# Side chains at the interface of a minibinder and a tRNA-binding domain

The target is the tRNA-binding domain of methionine–tRNA ligase from *Protochlamydia amoebophila*.

Target sequence: DFRKLDLRVGKIIQANPVPKSKKLFQLLVDIGIEKRIVVAGVAEFYKVEDLIGKNVVVVANLKPANLMGVTSQGMLLAAKGEGNLKLISIEDVAPGSLVS

Starting binder sequence: MTLREAVRRGYVSDLLAALPEDGDGGDDVLSQEASPRDAVEEGGDDVYAVPITTTYARNGDEDNLYSEESSATVSREAYEALKDSAAFVLVLR

This is the structural model for those sequences.
Amino acid sequence: DFRKLDLRVGKIIQANPVPKSKKLFQLLVDIGIEKRIVVAGVAEFYKVEDLIGKNVVVVANLKPANLMGVTSQGMLLAAKGEGNLKLISIEDVAPGSLVS
Amino acid sequence: MTLREAVRRGYVSDLLAALPEDGDGGDDVLSQEASPRDAVEEGGDDVYAVPITTTYARNGDEDNLYSEESSATVSREAYEALKDSAAFVLVLR
């Protein structure tokens, strides 16, 4: 099944730990046309303070998923290497800007 | 080419378009990791198979994970743009 993913710049405007989870943050992400809840397993690499205001790349056309009781409306892009994980950030563009 | 630029040019989007949406039984995808540096040329000089690991959460449980291996076929141009990048991880849910 071939489907072109919708990649957009989003700004994280809220981040909270997911209850009973050691790894997940529930993020509120502004993608321009709306704000979405995105669940992301980045708690081992980022603090809330490091996430608020950060521009990220959101995969915006996925089916919603439920993880640890929270419905997630997207995924984030990250790079992984050498035991670390870094969210991909694109600066100097407005939230909601198309990446592709 | 930097990873950021590859994203802006659509090479990452082309790679991600080949990824599976759901696992067996409808389990949710927790993450998908593409490893462009480990790609293998296939079918002639114009296509490369990039290894993909997809990790699922059984019943949405972060402590009940399993993975499947697959590949995504990309053009030589996309491979050349991405091959020096770190492995991609889609951090989902």

Every structure and outcome here is a computed prediction, and none has been checked by experiment.

## Binder strands and the second helix

True or false: Glu33→Ala + Val91→Glu would favor binding relative to the starting binder, our first template? Binder Glu33 forms a salt bridge with target Lys80, and binder Val91 rests against target Ala40, Gly41, Val42 and Leu85.

Result: False; it is predicted to disfavor binding. The salt bridge disappears, and the new glutamate loses target Ala40 and Gly41. Removing a charge pair and putting a charge among nonpolar groups could both be costly.

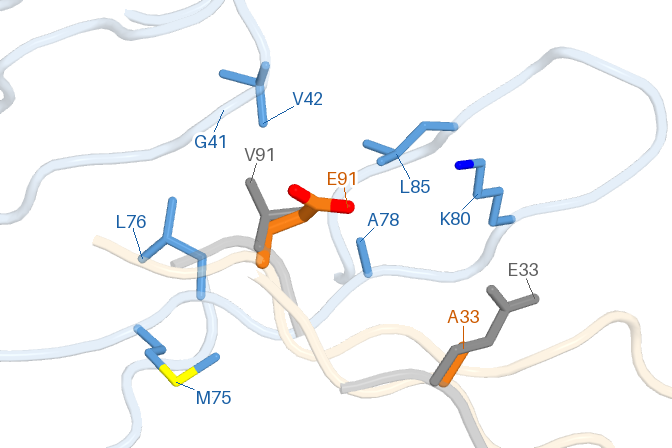
Val91→Glu + Glu33→Ala near target Val42, Lys80 and Leu85, with old side chains gray, new ones orange and target residues blue. Only one of the repeated predictions is pictured each time, with dashes for its possible hydrogen bonds; the text goes by what most predictions agree on, which may be fewer bonds.

Is Val12→Ile likely to harm binding? This valine, in the binder's second helix, only grazes target Leu77.

Result: No, it is predicted to be neutral, so the template stays. Isoleucine reaches Leu77 properly, but binder Arg4 and Arg8 lose hydrogen bonds to the target backbone, perhaps cancelling the gain.

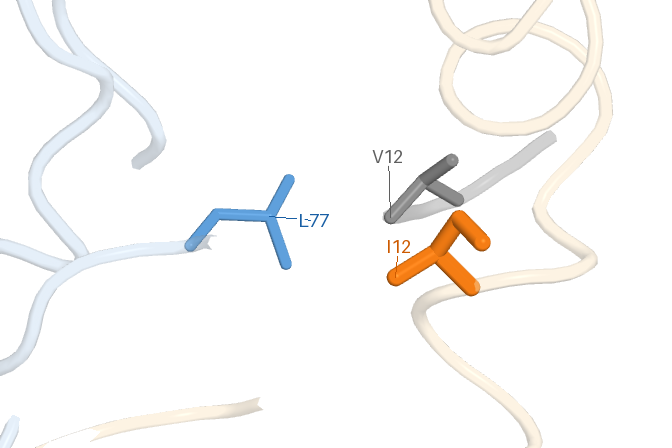
Val12→Ile beside target Leu77.

What do you predict for complex formation with Val12→Phe + Glu62→Arg + Arg93→Ser? Binder Val12 skims target Leu77, and the binder's loop residue Glu62 hydrogen-bonds to target Ser21 and the Lys22 backbone. Arg93, ending the binder's fourth strand, lies against target Val39, Ala65, Leu67, Ser72 and Met75.

Result: Complex formation is predicted to be strongly disfavored. No reliable bound structure emerges, so contacts cannot tell us which substitution is responsible.

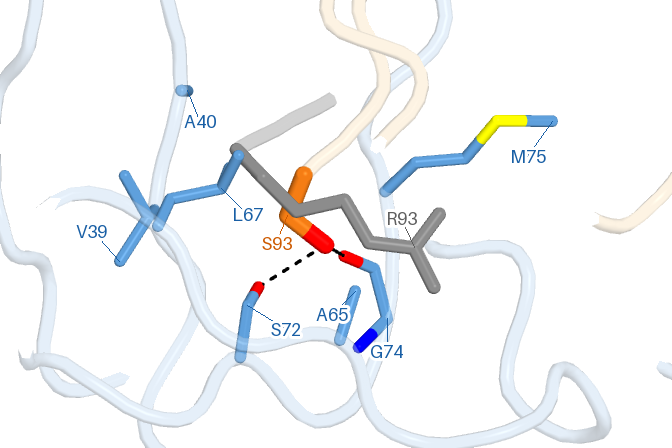
Arg93→Ser with target Val39, Ala65, Leu67 and Met75.

If I may ask, does Ala86→Lys + Ala87→Gln + Arg93→Leu loosen the binder's hold? Both alanines sit in a binder loop by target Lys80, to which Ala87 makes a backbone hydrogen bond. Binder Arg93 still covers its broad patch.

Result: No, the predicted hold is about the same, and the template stands. The bond to Lys80 goes, and the leucine keeps only target Met75. The arginine's extensive contacts therefore seem dispensable in this setting.

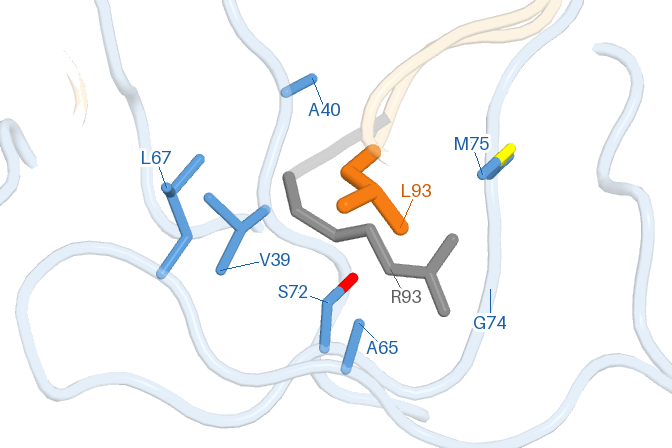
Arg93→Leu with target Val39, Leu67 and Met75.

Which tag fits Ser13→Val + Glu21→Asp: better, worse or tie? Binder Ser13 brushes target Leu5 and Leu7, while binder Glu21 just reaches target Arg3.

Result: A predicted tie, and neither substitution is kept. Valine settles against Leu7, but the shorter aspartate finds no lasting partner, and binder Arg8 lets go of target Ile90 and Glu91.

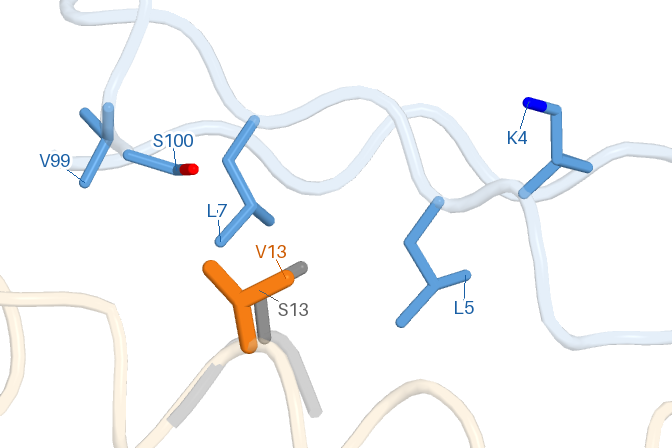
Ser13→Val near target Leu5 and Leu7.

## Around target Met75 and Leu77

True or false: Leu30→Phe + Leu90→Ile would favor binding? Leu30, in the binder's first strand, has slight contact with target Leu67. Leu90, in its fourth, leans on target Met75 and Leu77.

Result: True, by prediction, and this mutant becomes the template. Binder Phe30 meets target Leu24, and binder Ile90 retains target Leu77. Binder Arg8 trades its earlier contacts for a salt bridge with target Asp92, and binder Leu92 gains target Ala40 and Gly41. The larger ring may reach nonpolar surface that leucine misses, though neither substitution is tested alone.

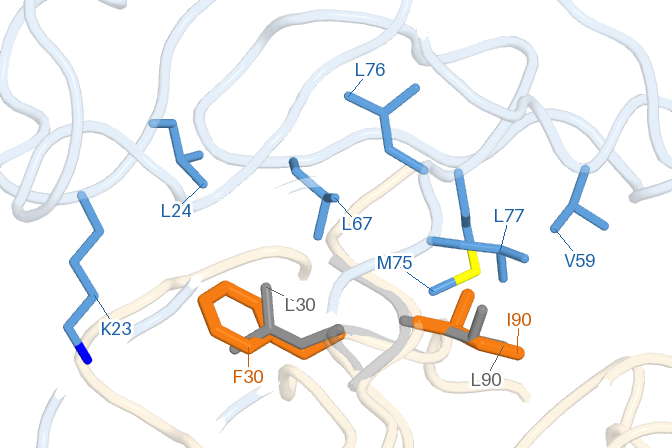
Leu90→Ile + Leu30→Phe among target Leu24, Leu67, Met75 and Leu77.

Is Ser31→Ile likely to be harmful? This serine in the binder's first strand lies at the fringe of target Met75.

Result: No, it is expected to be neutral, and it is not adopted. Isoleucine makes no stable target contact, although binder Leu16 gains target Leu7 and Leu77. Nonpolar bulk presumably offers little without a surface to cover.

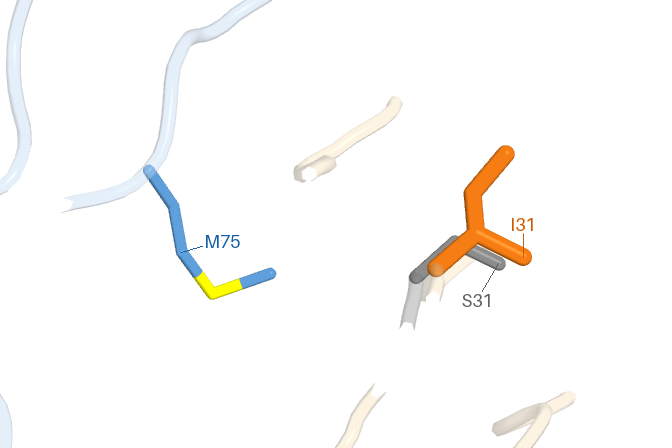
Ser31→Ile near target Met75.

How would Val7→Ile + Ala87→Ser affect complex formation? Val7, in the binder's first helix, sits against target Ile88 and Val99, and binder Ala87 shares a backbone hydrogen bond with target Lys80.

Result: Complex formation is predicted to be essentially unaffected, so the template remains. Isoleucine keeps the same partners, suggesting room for either branched side chain. The Lys80 bond and binder Arg8's salt bridge are lost, and the contacts do not explain why that costs so little.

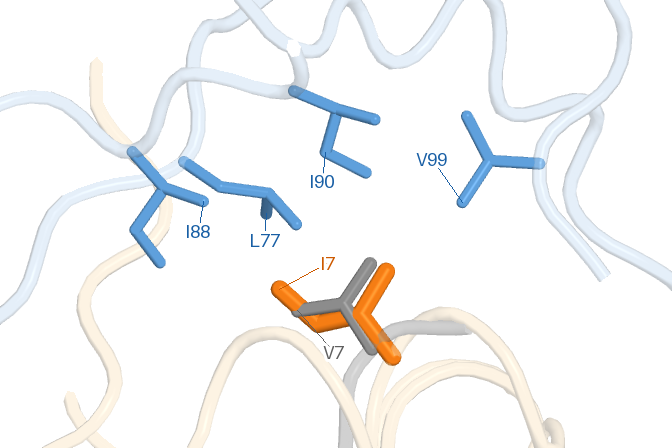
Val7→Ile among target Leu77, Ile88, Ile90 and Val99.

May I ask whether Ser13→Asn + Phe88→Ala reduces the hold? Binder Ser13 lightly touches target Lys4, Leu5 and Leu7. Phe88, in the binder's fourth strand, hardly meets target Ala78.

Result: No, the modelled hold becomes firmer, and both substitutions enter the template. Asparagine hydrogen-bonds to target Ser100, and the alanine's backbone bonds to that of target Lys80. Binder Leu16 gains target Leu7 and Leu77, and binder Phe30 gains target Lys23. Shedding a little-used ring may let the strand settle differently, but the asparagine could matter as much.

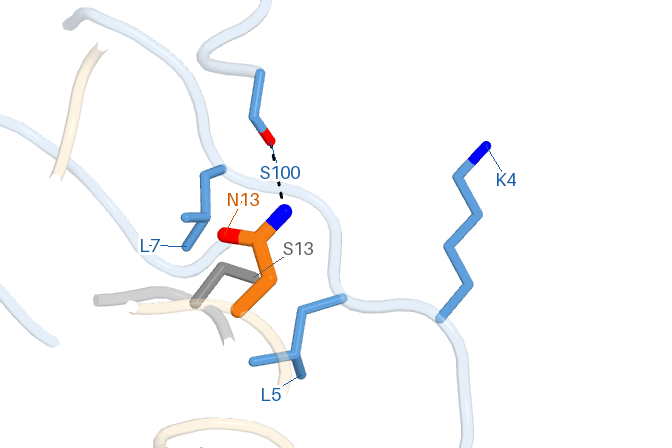
Ser13→Asn near target Lys4, Leu5, Leu7 and Ser100.

Better, worse or tie for Gln32→His? This glutamine in the binder's first strand makes only glancing contact with target Met75.

Result: Better, as computed, and His32 is carried forward. Its ring lies against Met75, plausibly because a flat ring suits methionine's polarizable sulfur better than a flexible amide does. The backbones of binder Ala17 and Leu19 also gain hydrogen bonds to target Arg3, so the benefit may not be wholly local.

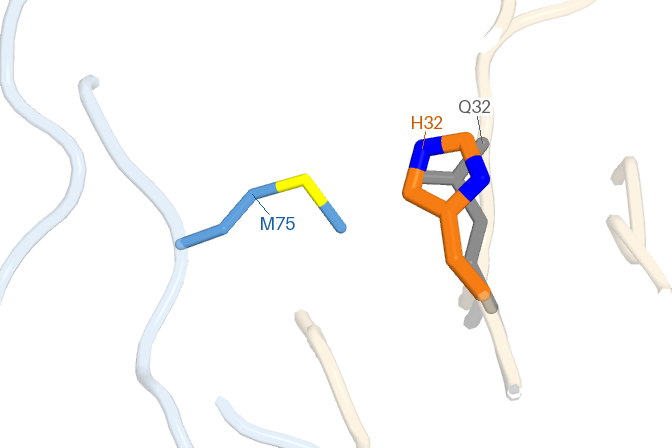
Gln32→His beside target Met75.

## The binder's loops

True or false: Glu62→Tyr would favor binding relative to the template? Binder Glu62 hydrogen-bonds to target Ser21 and the Lys22 backbone, and it touches target Lys23 and Met68.

Result: False; it is predicted to disfavor binding greatly. Tyrosine finds target Leu24, Leu67 and Met68 but gives up those hydrogen bonds, and the binder's backbone bonds to target Arg3 also go. Nonpolar contact apparently cannot replace a carboxylate beside this lysine-rich target loop.

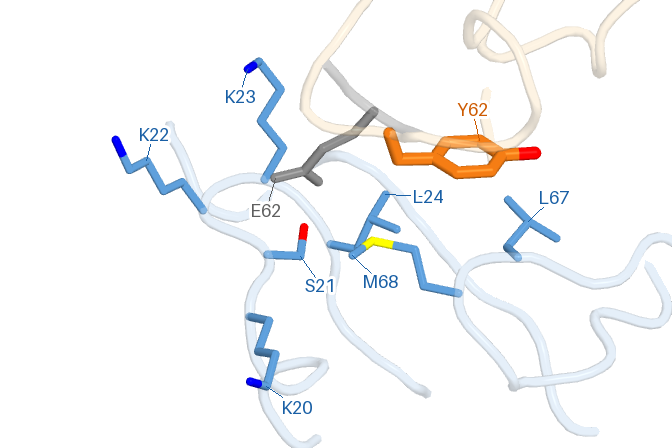
Glu62→Tyr with target Ser21, Lys22, Leu24, Leu67 and Met68.

Is Leu16→Glu + Glu62→Gln + Ala88→Glu likely to harm binding? Binder Leu16 covers target Leu5, Leu7 and Leu77, binder Glu62 bonds to the target's Ser21 loop, and binder Ala88 adjoins target Lys80.

Result: Yes, it is predicted to be very harmful. Binder Glu16 largely leaves the leucine patch, and Gln62 stays by the loop without its hydrogen bonds, while Glu88 keeps the backbone bond to target Lys80. Likely costs are a charge added at a nonpolar site and one removed from a positive site, in unknown shares.

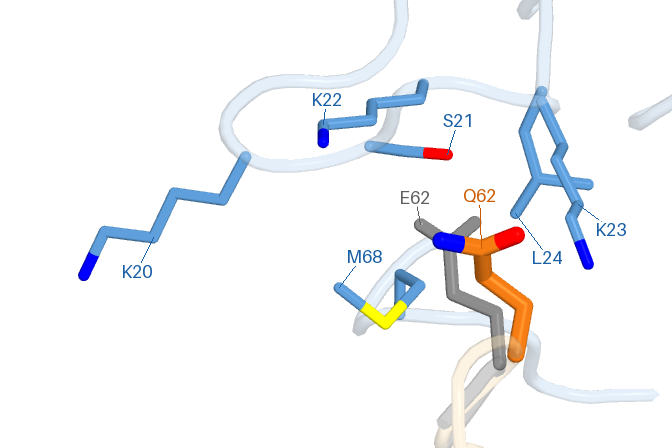
Glu62→Gln with target Ser21, Lys23, Leu24 and Met68.

What does Gly43→Asp do to complex formation? This glycine lies in a binder loop with no persistent target contact.

Result: It is predicted to leave complex formation unaffected, and glycine stays. Aspartate finds no partner either, as one might expect away from the interface.

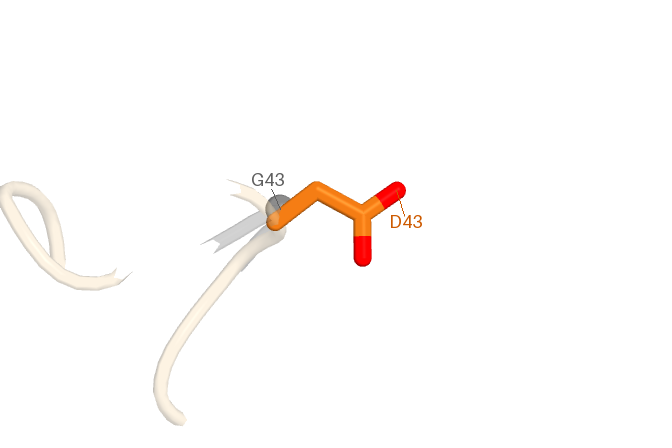
Gly43→Asp, with no target residue near enough to draw.

## The fourth strand, first helix and other contact sites

Forgive my asking, but does Asp22→Glu + Thr54→Ser + Val89→Thr weaken the hold? Binder Asp22 forms a salt bridge with target Lys63, binder Thr54 has no steady partner on the target, and binder Val89 grazes target Ala78.

Result: No, the predicted hold is firmer, and this mutant becomes the template. Glutamate preserves the bridge, and serine stays out of contact. Binder Thr89 now bonds backbone to backbone with target Lys80, as does binder Val91 with target Ala78, although a few contacts elsewhere lapse. A shifted strand pairing may explain the gain, but no single substitution can be credited.

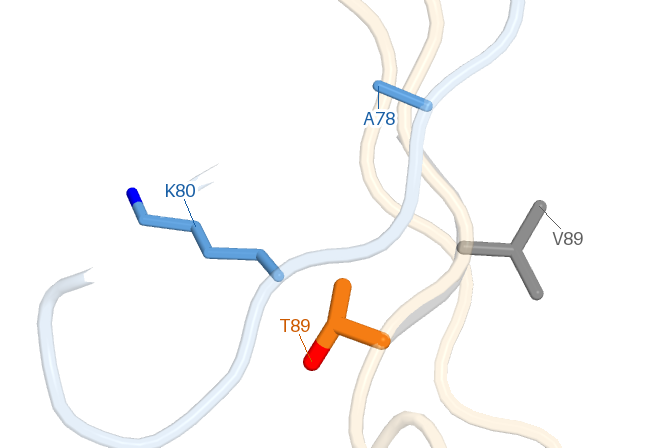
Val89→Thr beside target Ala78 and Lys80.

How would you tag Leu3→Tyr + Arg8→Tyr + Ser31→Gly: better, worse or tie? Binder Leu3 rests on target Ile88, binder Arg8 pairs with target Asp92, and binder Ser31 skims target Met75.

Result: Worse, by a large predicted margin. The tyrosines touch target Ala79, Ile88 and Ile90, and glycine has no stable contact. The salt bridge is gone, as are the backbone bonds of binder Thr89 and Val91. These losses may outweigh the ring contacts, and glycine could also loosen the first strand.

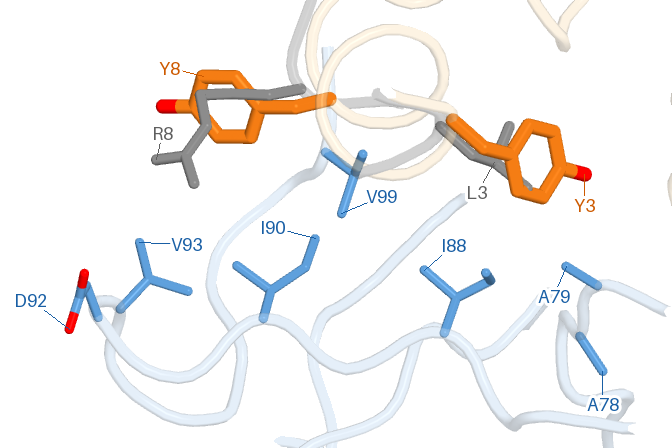
Leu3→Tyr + Arg8→Tyr near target Ala79, Ile88, Ile90 and Asp92.

True or false: Arg8→Phe + Arg93→Tyr would favor binding? Binder Arg8 bridges to target Asp92. Binder Arg93 now touches target Gly41 and Leu85 and bonds to the target's Leu76 backbone, close to the like charge of target Lys80.

Result: False; binding is predicted to suffer. Phenylalanine exchanges the bridge for contact with target Ile90 and Val93, while tyrosine moves to target Ala40, Ala65, Leu67 and Met75. The lost charge pair or the displaced strand end may cost more than any relief from repulsion.

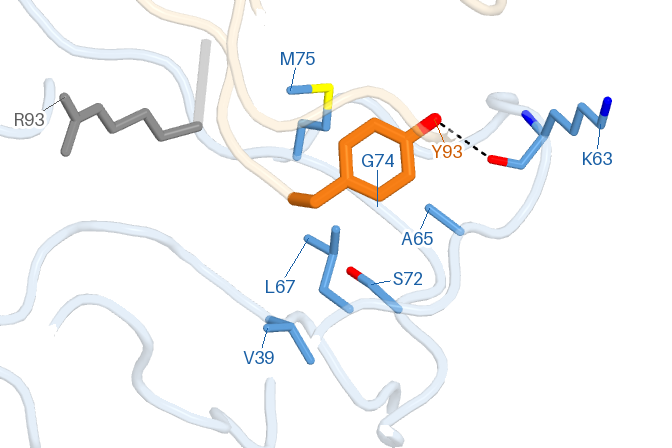
Arg93→Tyr near target Ala65, Leu67 and Met75, with the old binder laid onto the new pose.

Is Leu16→Glu + Glu62→Tyr likely to be harmful? Binder Leu16 lies against target Leu5 and Leu7, and binder Glu62 hydrogen-bonds to target Ser21, Lys22 and Lys23.

Result: Yes, severely so by prediction. The binder cannot be placed with confidence, leaving no new contacts to read. The outcome agrees with that of Glu62→Tyr alone, so the share due to Leu16→Glu is uncertain.

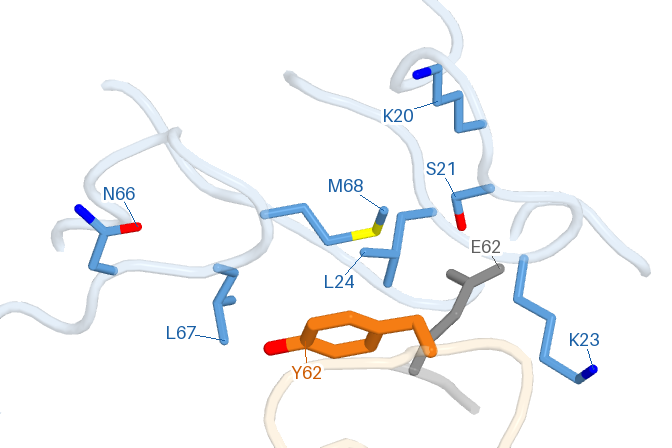
Glu62→Tyr with target Ser21, Lys23, Leu24 and Met68.

## The whole interface

The best design is the Asp22→Glu + Thr54→Ser + Val89→Thr mutant, which also inherits Leu30→Phe + Leu90→Ile, Ser13→Asn + Phe88→Ala and Gln32→His. It is predicted to bind far better than the starting binder, with a confidently modelled interface.

Final binder sequence: MTLREAVRRGYVNDLLAALPEEGDGGDDVFSHEASPRDAVEEGGDDVYAVPITSTYARNGDEDNLYSEESSATVSREAYEALKDSAAATIVLR

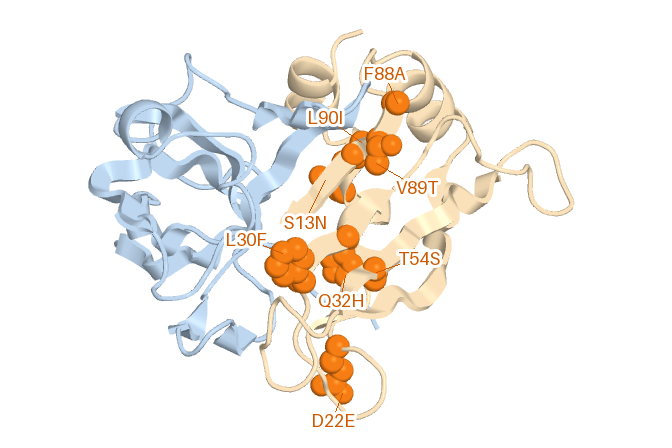
The final complex, with the target pale blue, the binder pale orange and side chains that differ from the start as orange spheres.

What does this target want? The predictions favor a binder strand whose backbone pairs with target Lys80, Ala78 and Leu76, here through binder Thr89, Val91 and Arg93. Around it they favor nonpolar side chains: binder Leu3 on target Ile88, binder Val7 and Leu92 on target Leu77, and binder Leu16 on target Leu5 and Leu7. A histidine ring at binder position 32, against target Met75, is the one gain traced to a single substitution. Binder Asn13, Phe30, Ala88 and Thr89 are supported only as parts of combinations.

At the rim, the predictions favor complementary charges. The clearest case is binder Glu62 at the target's Ser21 loop, since every mutant replacing it fares far worse. Binder Glu21, Glu22, Glu33 and Arg8 pair with target Arg3, Lys63, Lys80 and Asp92, respectively.

The predictions argue against trading binder Glu62's hydrogen bonds for bulk. Less certainly, because other substitutions accompany them, they also disfavor aromatic residues at binder position 8 and glutamates facing nonpolar patches at binder positions 16 and 91.